The target is the type 4 fimbrial biogenesis protein PilY2, from Pseudomonadota.

Target sequence: MKVLPMLLALAVPGLCWAEDPQTFEGAGVVFEVQVEKNLVDIDHRLYRLPNSTVRNGMPSLFQVKPGSVVSYSGTVSQPWSTITDIYIHKQMSEQELAEMIEKEQPRQDGEEQPR

Starting nanobody, numbered sequentially along the chain: QVQLVESGGGSVQAGGSLRLSCAASGNTSSIFLTGWFRQAPGKEREGVAALEWKGLIRYYADSVKGRFTVSLDNAKNTVYLQMNSLKPEDTALYYCAATHKPIYYLILPVGNYDYWGQGTQVTVSA

This is the structural model for those sequences.
């Protein structure tokens, strides 16, 4: 039956009408870059960073690295929201990044718990 | 047990601006998202903007991006919605809402929010 696709299109009107595209913007610190998967971890959340997101003629994926302090914007998507613009404000050293990670963890070591 | 109180609504001519406030009280330390919603007569309530408290990540419906800005004053536990370049179709009762649940996808559906304010009216005349 060659007409089934037409009926299916009429049967899903809610998907076309129910959602506006959602955009987002934020700022944070890059923790990891998976270049081969076009993924970046910012503040422990993965985002898609496609090669089409460029700055200075080069994909931003190749410019960000662990410790990059960034601001970003994009569109909400699955499985990862997609960054369409990203700017590097500064670069933390590896030591600074490691110290920040340690401060963010709960005090699971249980020893010195300063108040 | 979060209480939310909106203020700042009113009447303005098209092209004008208004700033809505959503003052949160009660158990505010674990709020994950605060969202702004609107309901025009005869229409369903829709999400227009949201703010994630921990990272200050801001979300917008495409229909308001570039015109509306959401922000947080941590000291006052107050979320703001700055509405610029207002249009008659922005006329609605505006609500703020909050949730403790970590939501990372489909941020603006009303069903994701547990606590609601009473609403504040925004009227934009041509």
């Amino acid at each position: 039956m060659k007409v089934l696709p037409m009926l299916l299109a009429l049967a899903v009107p809610g998907l076309c009408w129910a959602e506006d595209p959602q955009t987002f913007e934020g700022a944070g610190v890059v923790f990891e870059v998976q270049v081969e998967k076009n993924l970046v971890d910012i503040d422990h959340r993965l985002y898609r960073l496609p090669n089409s997101t460029v700055r200075n003629g080069m994909p931003s994926l190749f410019q960000v690295k662990p410790g990059s302090v960034v601001s970003y914007s994009g569109t909400v998507s699955q499985p990862w929201s997609t960054i369409t613009d990203i700017y590097i404000h500064k670069q933390m050293s590896e030591q600074e990044l490691a110290e920040m990670i340690e401060k963010e963890q709960p005090r699971q070591d249980g020893e010195e718990q300063p108040r | 047990q979060v209480q939310l109180v909106e203020s700042g609504g009113g009447s303005v001519q098209a092209g004008g601006s208004l700033r809505l406030s959503c003052a949160a009280s009660g158990n505010t330390s674990s709020i994950f998202l605060t969202g702004w919603f609107r309901q025009a007569p005869g229409k369903e309530r829709e999400g227009v903007a949201a703010l994630e408290w921990k990272g200050l990540i801001r979300y917008y419906a495409d229909s308001v991006k570039g015109r509306f800005t959401v922000s947080l004053d941590n000291a006052k536990n107050t979320v703001y919605l700055q509405m610029n370049s207002l249009k008659p179709e922005d006329t609605a009762l505006y609500y703020c809402a909050a949730t403790h649940k970590p939501i990372y996808y489909l941020i603006l559906p009303v069903g994701n929010y547990d606590y609601w304010g009473q609403g504040t009216q925004v009227t934009v005349s041509a």

All structures and binding effects described here are computed predictions, not measurements.

## Trial 1: G55R and H100L

The binder's Gly55 in CDR2 becomes arginine, and its His100 in CDR3 becomes leucine. Neither original residue has a steady contact with the target. Predicted affinity increases, and the double mutant becomes the incumbent, the design on which the next mutations are made.

Arg55 hydrogen-bonds to the backbone of target Asp43, forms a salt bridge with Glu111 and lies against Arg45 despite their like charges. Leu100 makes no steady contact. The new polar contacts suggest that Arg55 is responsible, but the mutations are not tested separately.

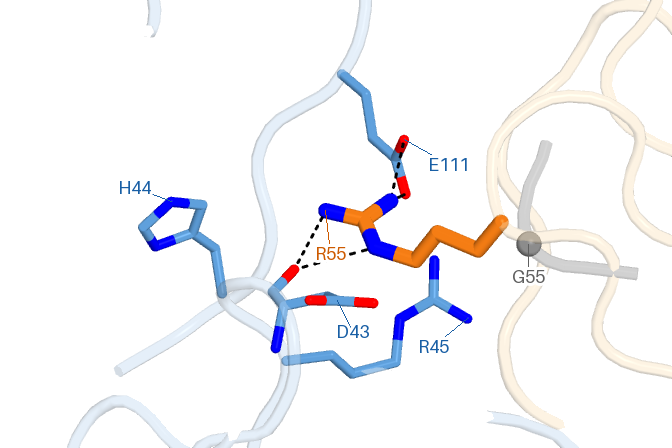
G55R beside target Asp43, His44, Arg45 and Glu111, with the old residue gray, the new one orange and the target's residues blue. Here and below, any dashes link polar atoms that lie close in one sampled model; the text follows the consensus of the predictions, so the two can differ.

## Trial 2: Y59V

Valine replaces Tyr59, a CDR2 residue resting against target Phe24 and Val76. The modelled interaction gets much weaker, and the incumbent stays. Val59 only grazes those residues and the neighboring Gln22 and Thr23. Although hydrophobic, valine is probably too short to cover the patch that the ring occupies.

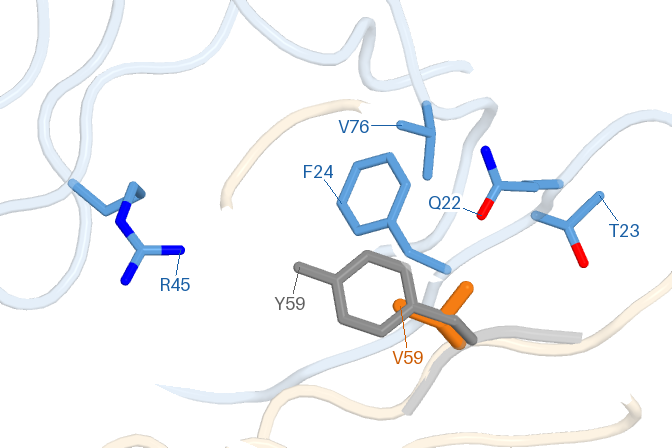
Y59V with target Gln22, Thr23, Phe24, Arg45 and Val76.

## Trial 3: R58Y

Arg58 in CDR2 becomes tyrosine. The arginine lies along target Glu25, joined to it by a salt bridge and a hydrogen bond between backbones. Predicted affinity decreases, so the mutation is dropped.

Tyr58 keeps the backbone bond and the packing but cannot supply the positive charge, which is the likely cost. Elsewhere, binder Arg55 stops packing against target Arg45, while binder Tyr104 gains a hydrogen bond to the backbone of target Gly110.

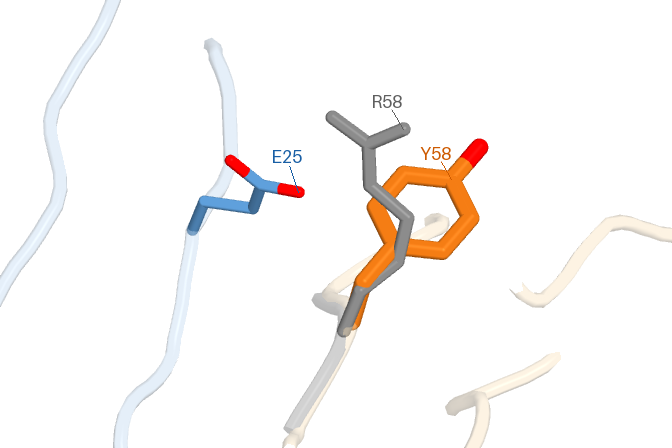
R58Y next to target Glu25.

## Trial 4: Y104F

This mutation removes the hydroxyl of Tyr104, a CDR3 residue that leans on target Arg45 and hydrogen-bonds to Glu111. Predicted affinity is essentially unchanged, and the incumbent keeps its tyrosine. Phe104 still meets Arg45 but lacks the hydrogen bond, and binder Asp62 loses its packing against target Pro21. The hydroxyl appears dispensable in this setting.

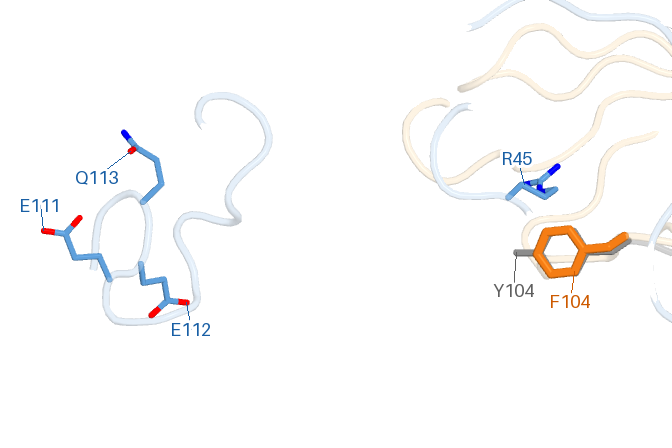
Y104F among target Arg45, Glu111, Glu112 and Gln113.

## Trial 5: E52N

Glu52 in CDR2, which forms a salt bridge with target Arg45, changes to asparagine. A large decrease in predicted affinity follows, and Glu52 stays. The variant cannot be placed reliably on the target, so its contacts are unknown. Asparagine is shorter and neutral, which suggests that the charge pair helps anchor the binder.

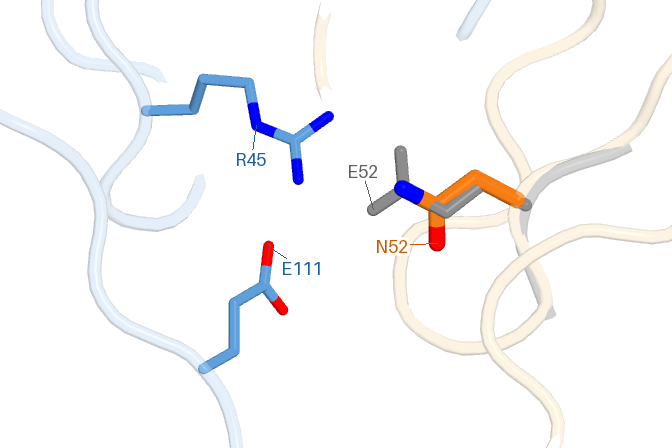
E52N, laid onto the incumbent's pose, near target Arg45 and Glu111.

## Trial 6: I57S

Serine takes the place of Ile57, a CDR2 residue in contact with target Phe24. The modelled interaction becomes far weaker, and the mutation is discarded. No dependable binding arrangement emerges. A small polar side chain is presumably a poor substitute for a hydrocarbon surface against the phenylalanine ring.

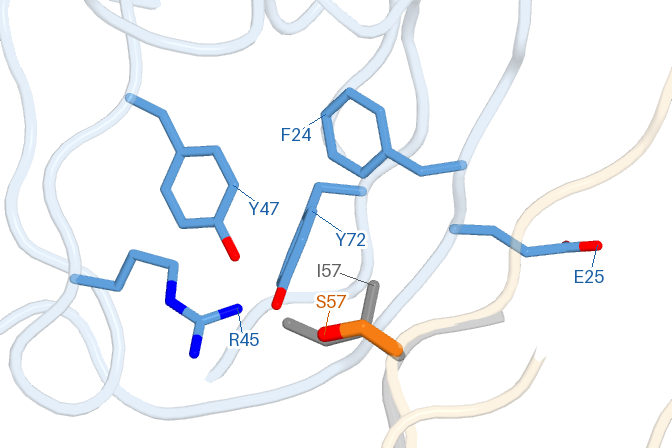
I57S, superimposed on the incumbent's pose, with target Phe24, Glu25, Arg45, Tyr47 and Tyr72.

## Trial 7: E52W and R58K

In CDR2, Glu52 becomes tryptophan and Arg58 becomes lysine. The original residues form salt bridges with target Arg45 and Glu25, respectively. Predicted affinity decreases sharply, and neither mutation is kept.

The binder's placement is uncertain. Lysine preserves a positive charge, whereas tryptophan removes a negative one and adds bulk. Loss of the Glu52 salt bridge would fit trial 5, though R58K may also contribute.

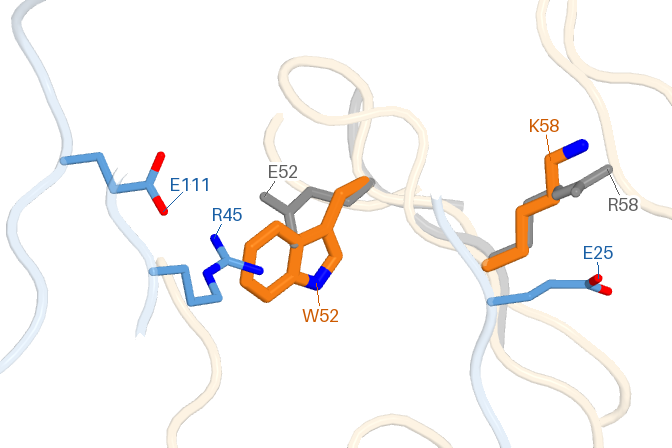
E52W and R58K, laid onto the incumbent's pose, with target Glu25, Arg45 and Glu111.

## Trial 8: L108Y

Leu108 in CDR3 is changed to tyrosine. The leucine sits against target Gln22 and hydrogen-bonds to it through its own backbone. The modelled interaction gets weaker, leaving the incumbent in place.

Tyr108 still touches Gln22, but the backbone bond is gone, as is the packing of binder Arg55 against target Arg45. Accommodating the larger ring may shift the loop out of hydrogen-bonding position.

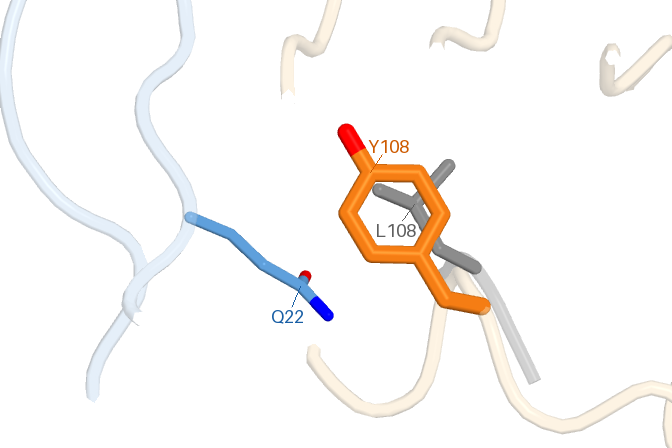
L108Y beside target Gln22.

## Trial 9: L106N

Asparagine replaces Leu106, a CDR3 residue that only brushes target Gln22. Predicted affinity increases, and L106N joins G55R and H100L in the incumbent.

Asn106 makes glancing contacts with target Trp17, Gln22, Val76 and Gln78, while binder Tyr60 loses its backbone hydrogen bond to target Thr23. These contacts do not explain the gain. A polar side chain may simply suit this loosely packed position.

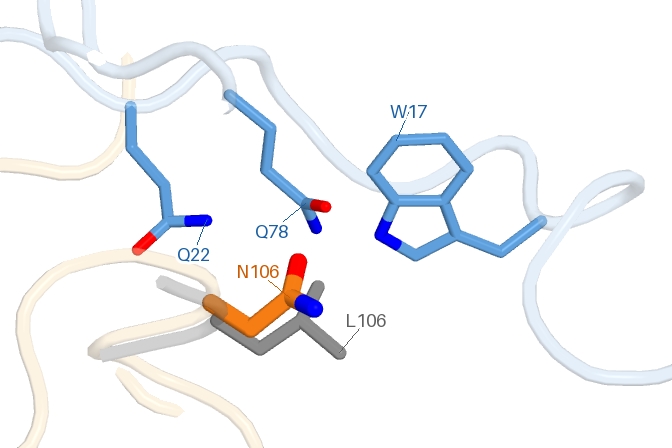
L106N with target Trp17, Gln22 and Gln78.

## Trial 10: Y59N

Binder Tyr59, still seated on target Phe24 and Val76, now becomes asparagine. The result is a much weaker modelled interaction, and the tyrosine is retained. The complex is too uncertain for its contacts to be read. Together with Y59V, this suggests that the patch needs a large ring, which smaller residues cannot replace whether polar or nonpolar.

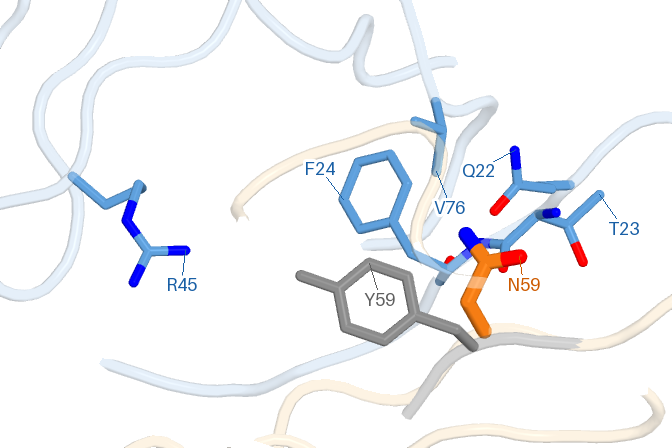
Y59N, overlaid on the incumbent's pose, with target Gln22, Thr23, Phe24, Arg45 and Val76.

## Trial 11: Y105L

Tyr105 in CDR3 lies against target Gln78 and is mutated to leucine. Predicted affinity decreases greatly, so the incumbent stands. Leu105 merely skims the target loop at Ser77, Gln78, Pro79 and Ser81. The flat ring probably offers Gln78 a broad face that a shorter, branched side chain cannot match.

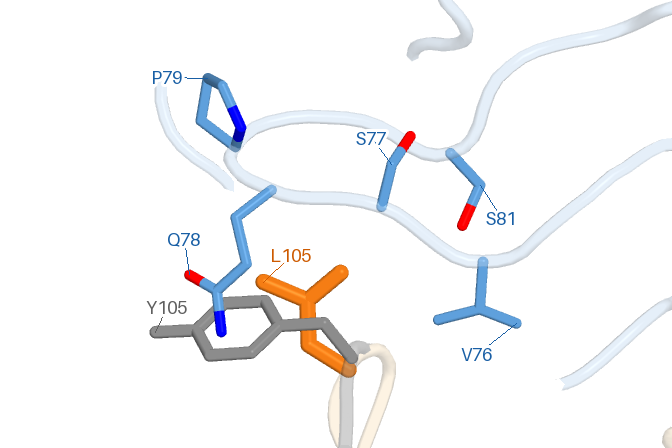
Y105L near target Val76, Ser77, Gln78, Pro79 and Ser81.

## Trial 12: I57Y and L108F

Tyrosine replaces binder Ile57, which contacts target Phe24. Phenylalanine replaces binder Leu108, which has packing and a backbone hydrogen bond with target Gln22. The modelled interaction gets far weaker, and both mutations are set aside.

The prediction does not settle on a trustworthy complex. The rings may crowd sites suited to aliphatic side chains, consistent with L108Y, but their separate effects are unknown.

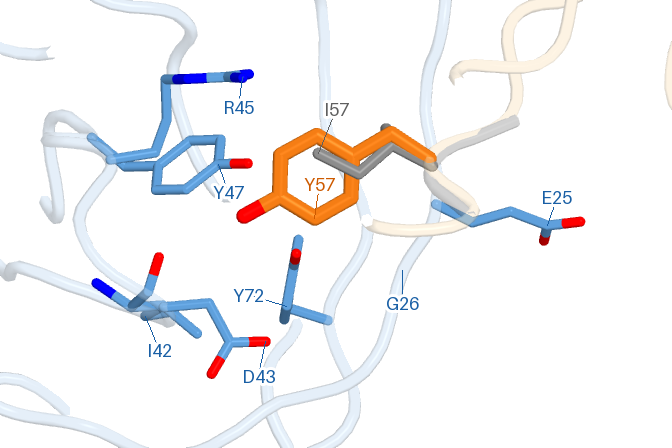
I57Y, laid onto the incumbent's pose, with target residues including Glu25, Asp43, Arg45, Tyr47 and Tyr72.

## Trial 13: Y105R

Arginine is tried in place of binder Tyr105, the packing partner of target Gln78. Predicted affinity decreases by a wide margin, and the incumbent is unchanged.

Arg105 also rests on Gln78. Binder Tyr60 gains hydrogen bonds to target Thr23 and Glu25, and binder Tyr104 gains contact with target Glu112. The contacts therefore do not account for the loss. Possibly a flexible, charged chain fits this loop less well than a rigid ring.

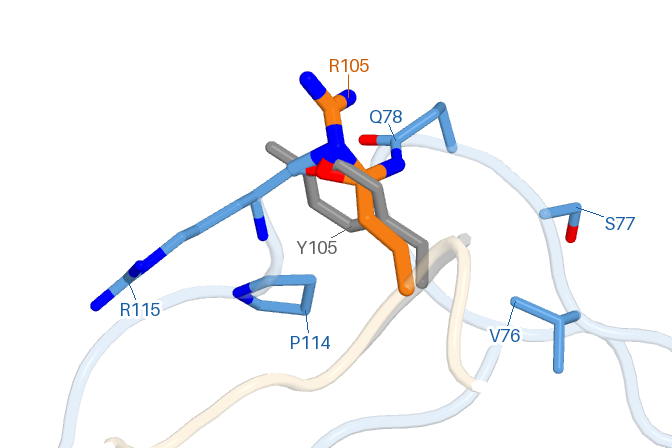
Y105R with target Val76, Ser77, Gln78, Pro114 and Arg115.

## Trial 14: R55H and N106L

Binder Arg55 becomes histidine, and Asn106 reverts to leucine. In the incumbent, Arg55 hydrogen-bonds to the backbone of target Asp43 and lies against Arg45, while Asn106 lightly touches target Trp17, Gln22, Val76 and Gln78. The pair weakens the modelled interaction and is not carried forward.

His55 rests against Asp43 without the hydrogen bond, and Leu106 grazes Gln22 and Val76. Histidine's shorter reach may matter, but undoing trial 9 could also explain the decrease.

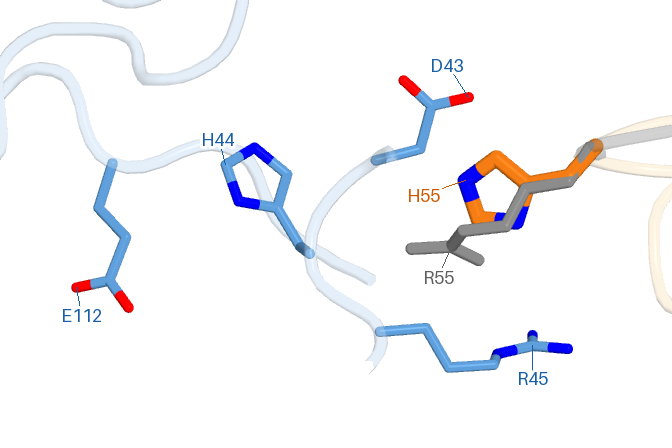
R55H beside target Asp43, His44, Arg45 and Glu112.

## Trial 15: F32N

Phe32 in CDR1, which has only marginal contact with target Arg45, becomes asparagine. The modelled interaction gets stronger, and the incumbent takes on F32N.

Asn32 has no steady target contact, but binder Tyr104 now packs against target Glu112 and Gln113. The benefit may be indirect, with removal of the bulky ring letting CDR3 settle against the target's C-terminal stretch.

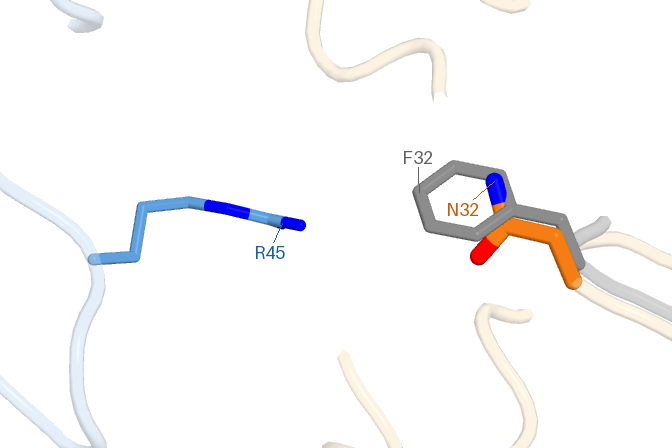
F32N near target Arg45.

## Trial 16: Y59F and Y104H

Binder Tyr59, on target Phe24 and Val76, becomes phenylalanine. Histidine replaces binder Tyr104, which contacts target Arg45, Glu112 and Gln113 and hydrogen-bonds to the Glu112 backbone. Predicted affinity decreases steeply, so both tyrosines stay.

Phe59 preserves its packing, whereas His104 is left with just a backbone hydrogen bond to Arg45. Binder Ile57 gains contact with Arg45, and binder Leu108 loses its backbone bond to target Gln22. Since Y104F is tolerated in trial 4, lost ring packing at 104 is a plausible cause, though Y59F is never tested alone.

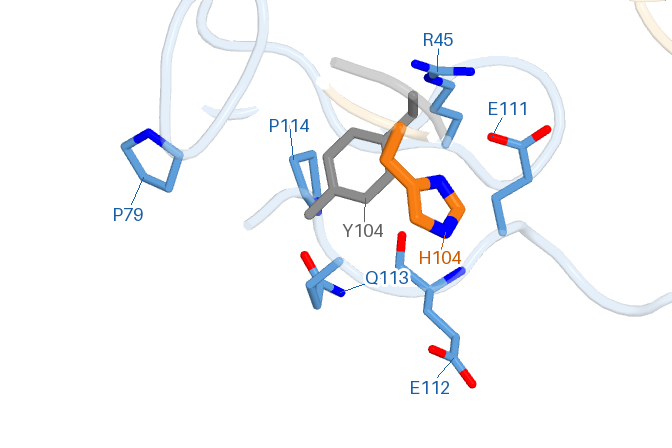
Y104H among target Arg45, Pro79, Glu111, Glu112, Gln113 and Pro114.

## Trial 17: Y105R

Binder Tyr105, still against target Gln78, is again changed to arginine, this time with Asn32 present. Predicted affinity decreases, and the mutation is not adopted.

Arg105 both packs against Gln78 and hydrogen-bonds to it. Binder Tyr60 gains a hydrogen bond to target Glu25, while binder Tyr104 loses its bond to the backbone of target Glu112. The penalty is milder than in trial 13, but added polar contacts apparently still cannot replace the ring.

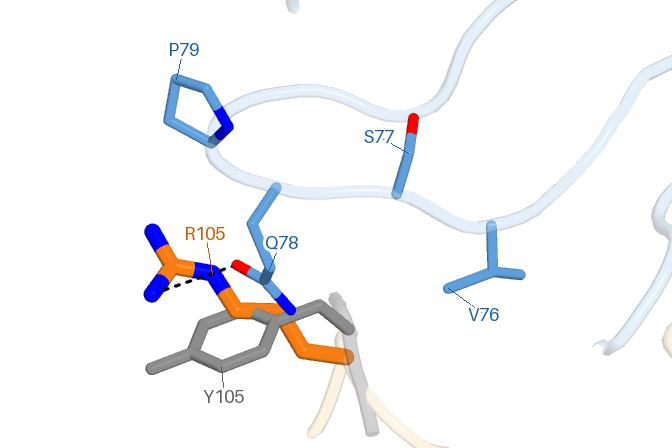
Y105R with target Val76, Ser77, Gln78 and Pro79.

## The final design and what PilY2 favors

The best design comes from trial 15 and carries F32N, G55R, H100L and L106N. Its predicted affinity is far higher than that of the starting nanobody, and its interface is modelled with confidence.

Final sequence: QVQLVESGGGSVQAGGSLRLSCAASGNTSSINLTGWFRQAPGKEREGVAALEWKRLIRYYADSVKGRFTVSLDNAKNTVYLQMNSLKPEDTALYYCAATLKPIYYNILPVGNYDYWGQGTQVTVSA

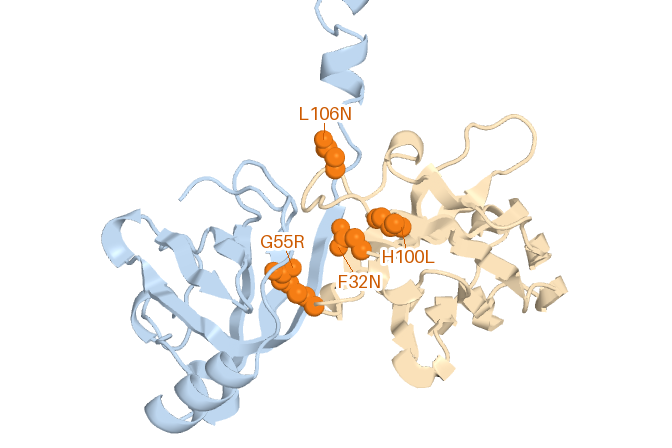
The final complex, with the target pale blue, the binder pale orange and side chains that differ from the start as orange spheres.

The predictions favor a binder that pairs with the target strand around Phe24, with the backbones of binder Arg58 and Tyr60 bonding to target Glu25 and Thr23. Beside this pairing, they favor an aliphatic Ile57 against target Phe24 and an aromatic Tyr59 across Phe24 and Val76.

Complementary charges surround that patch: binder Glu52 meets target Arg45, and binder Arg58 meets target Glu25. Binder Arg55 reaches target Glu111 and the backbones of Asp43 and His44, although its benefit is never isolated.

In CDR3, the models prefer tyrosine or phenylalanine at 104 against target Arg45, tyrosine at 105 against Gln78, and leucine at 108 against Gln22. At the peripheral binder positions 32 and 106, they favor asparagine over the original hydrophobic residues.

The predictions argue against shrinking binder residues 57 or 59, removing the charges at 52 or 58, replacing the ring at 105, or introducing one at 108. Every increase in predicted affinity here comes from mutating residues with little or no target contact while leaving the established anchors intact.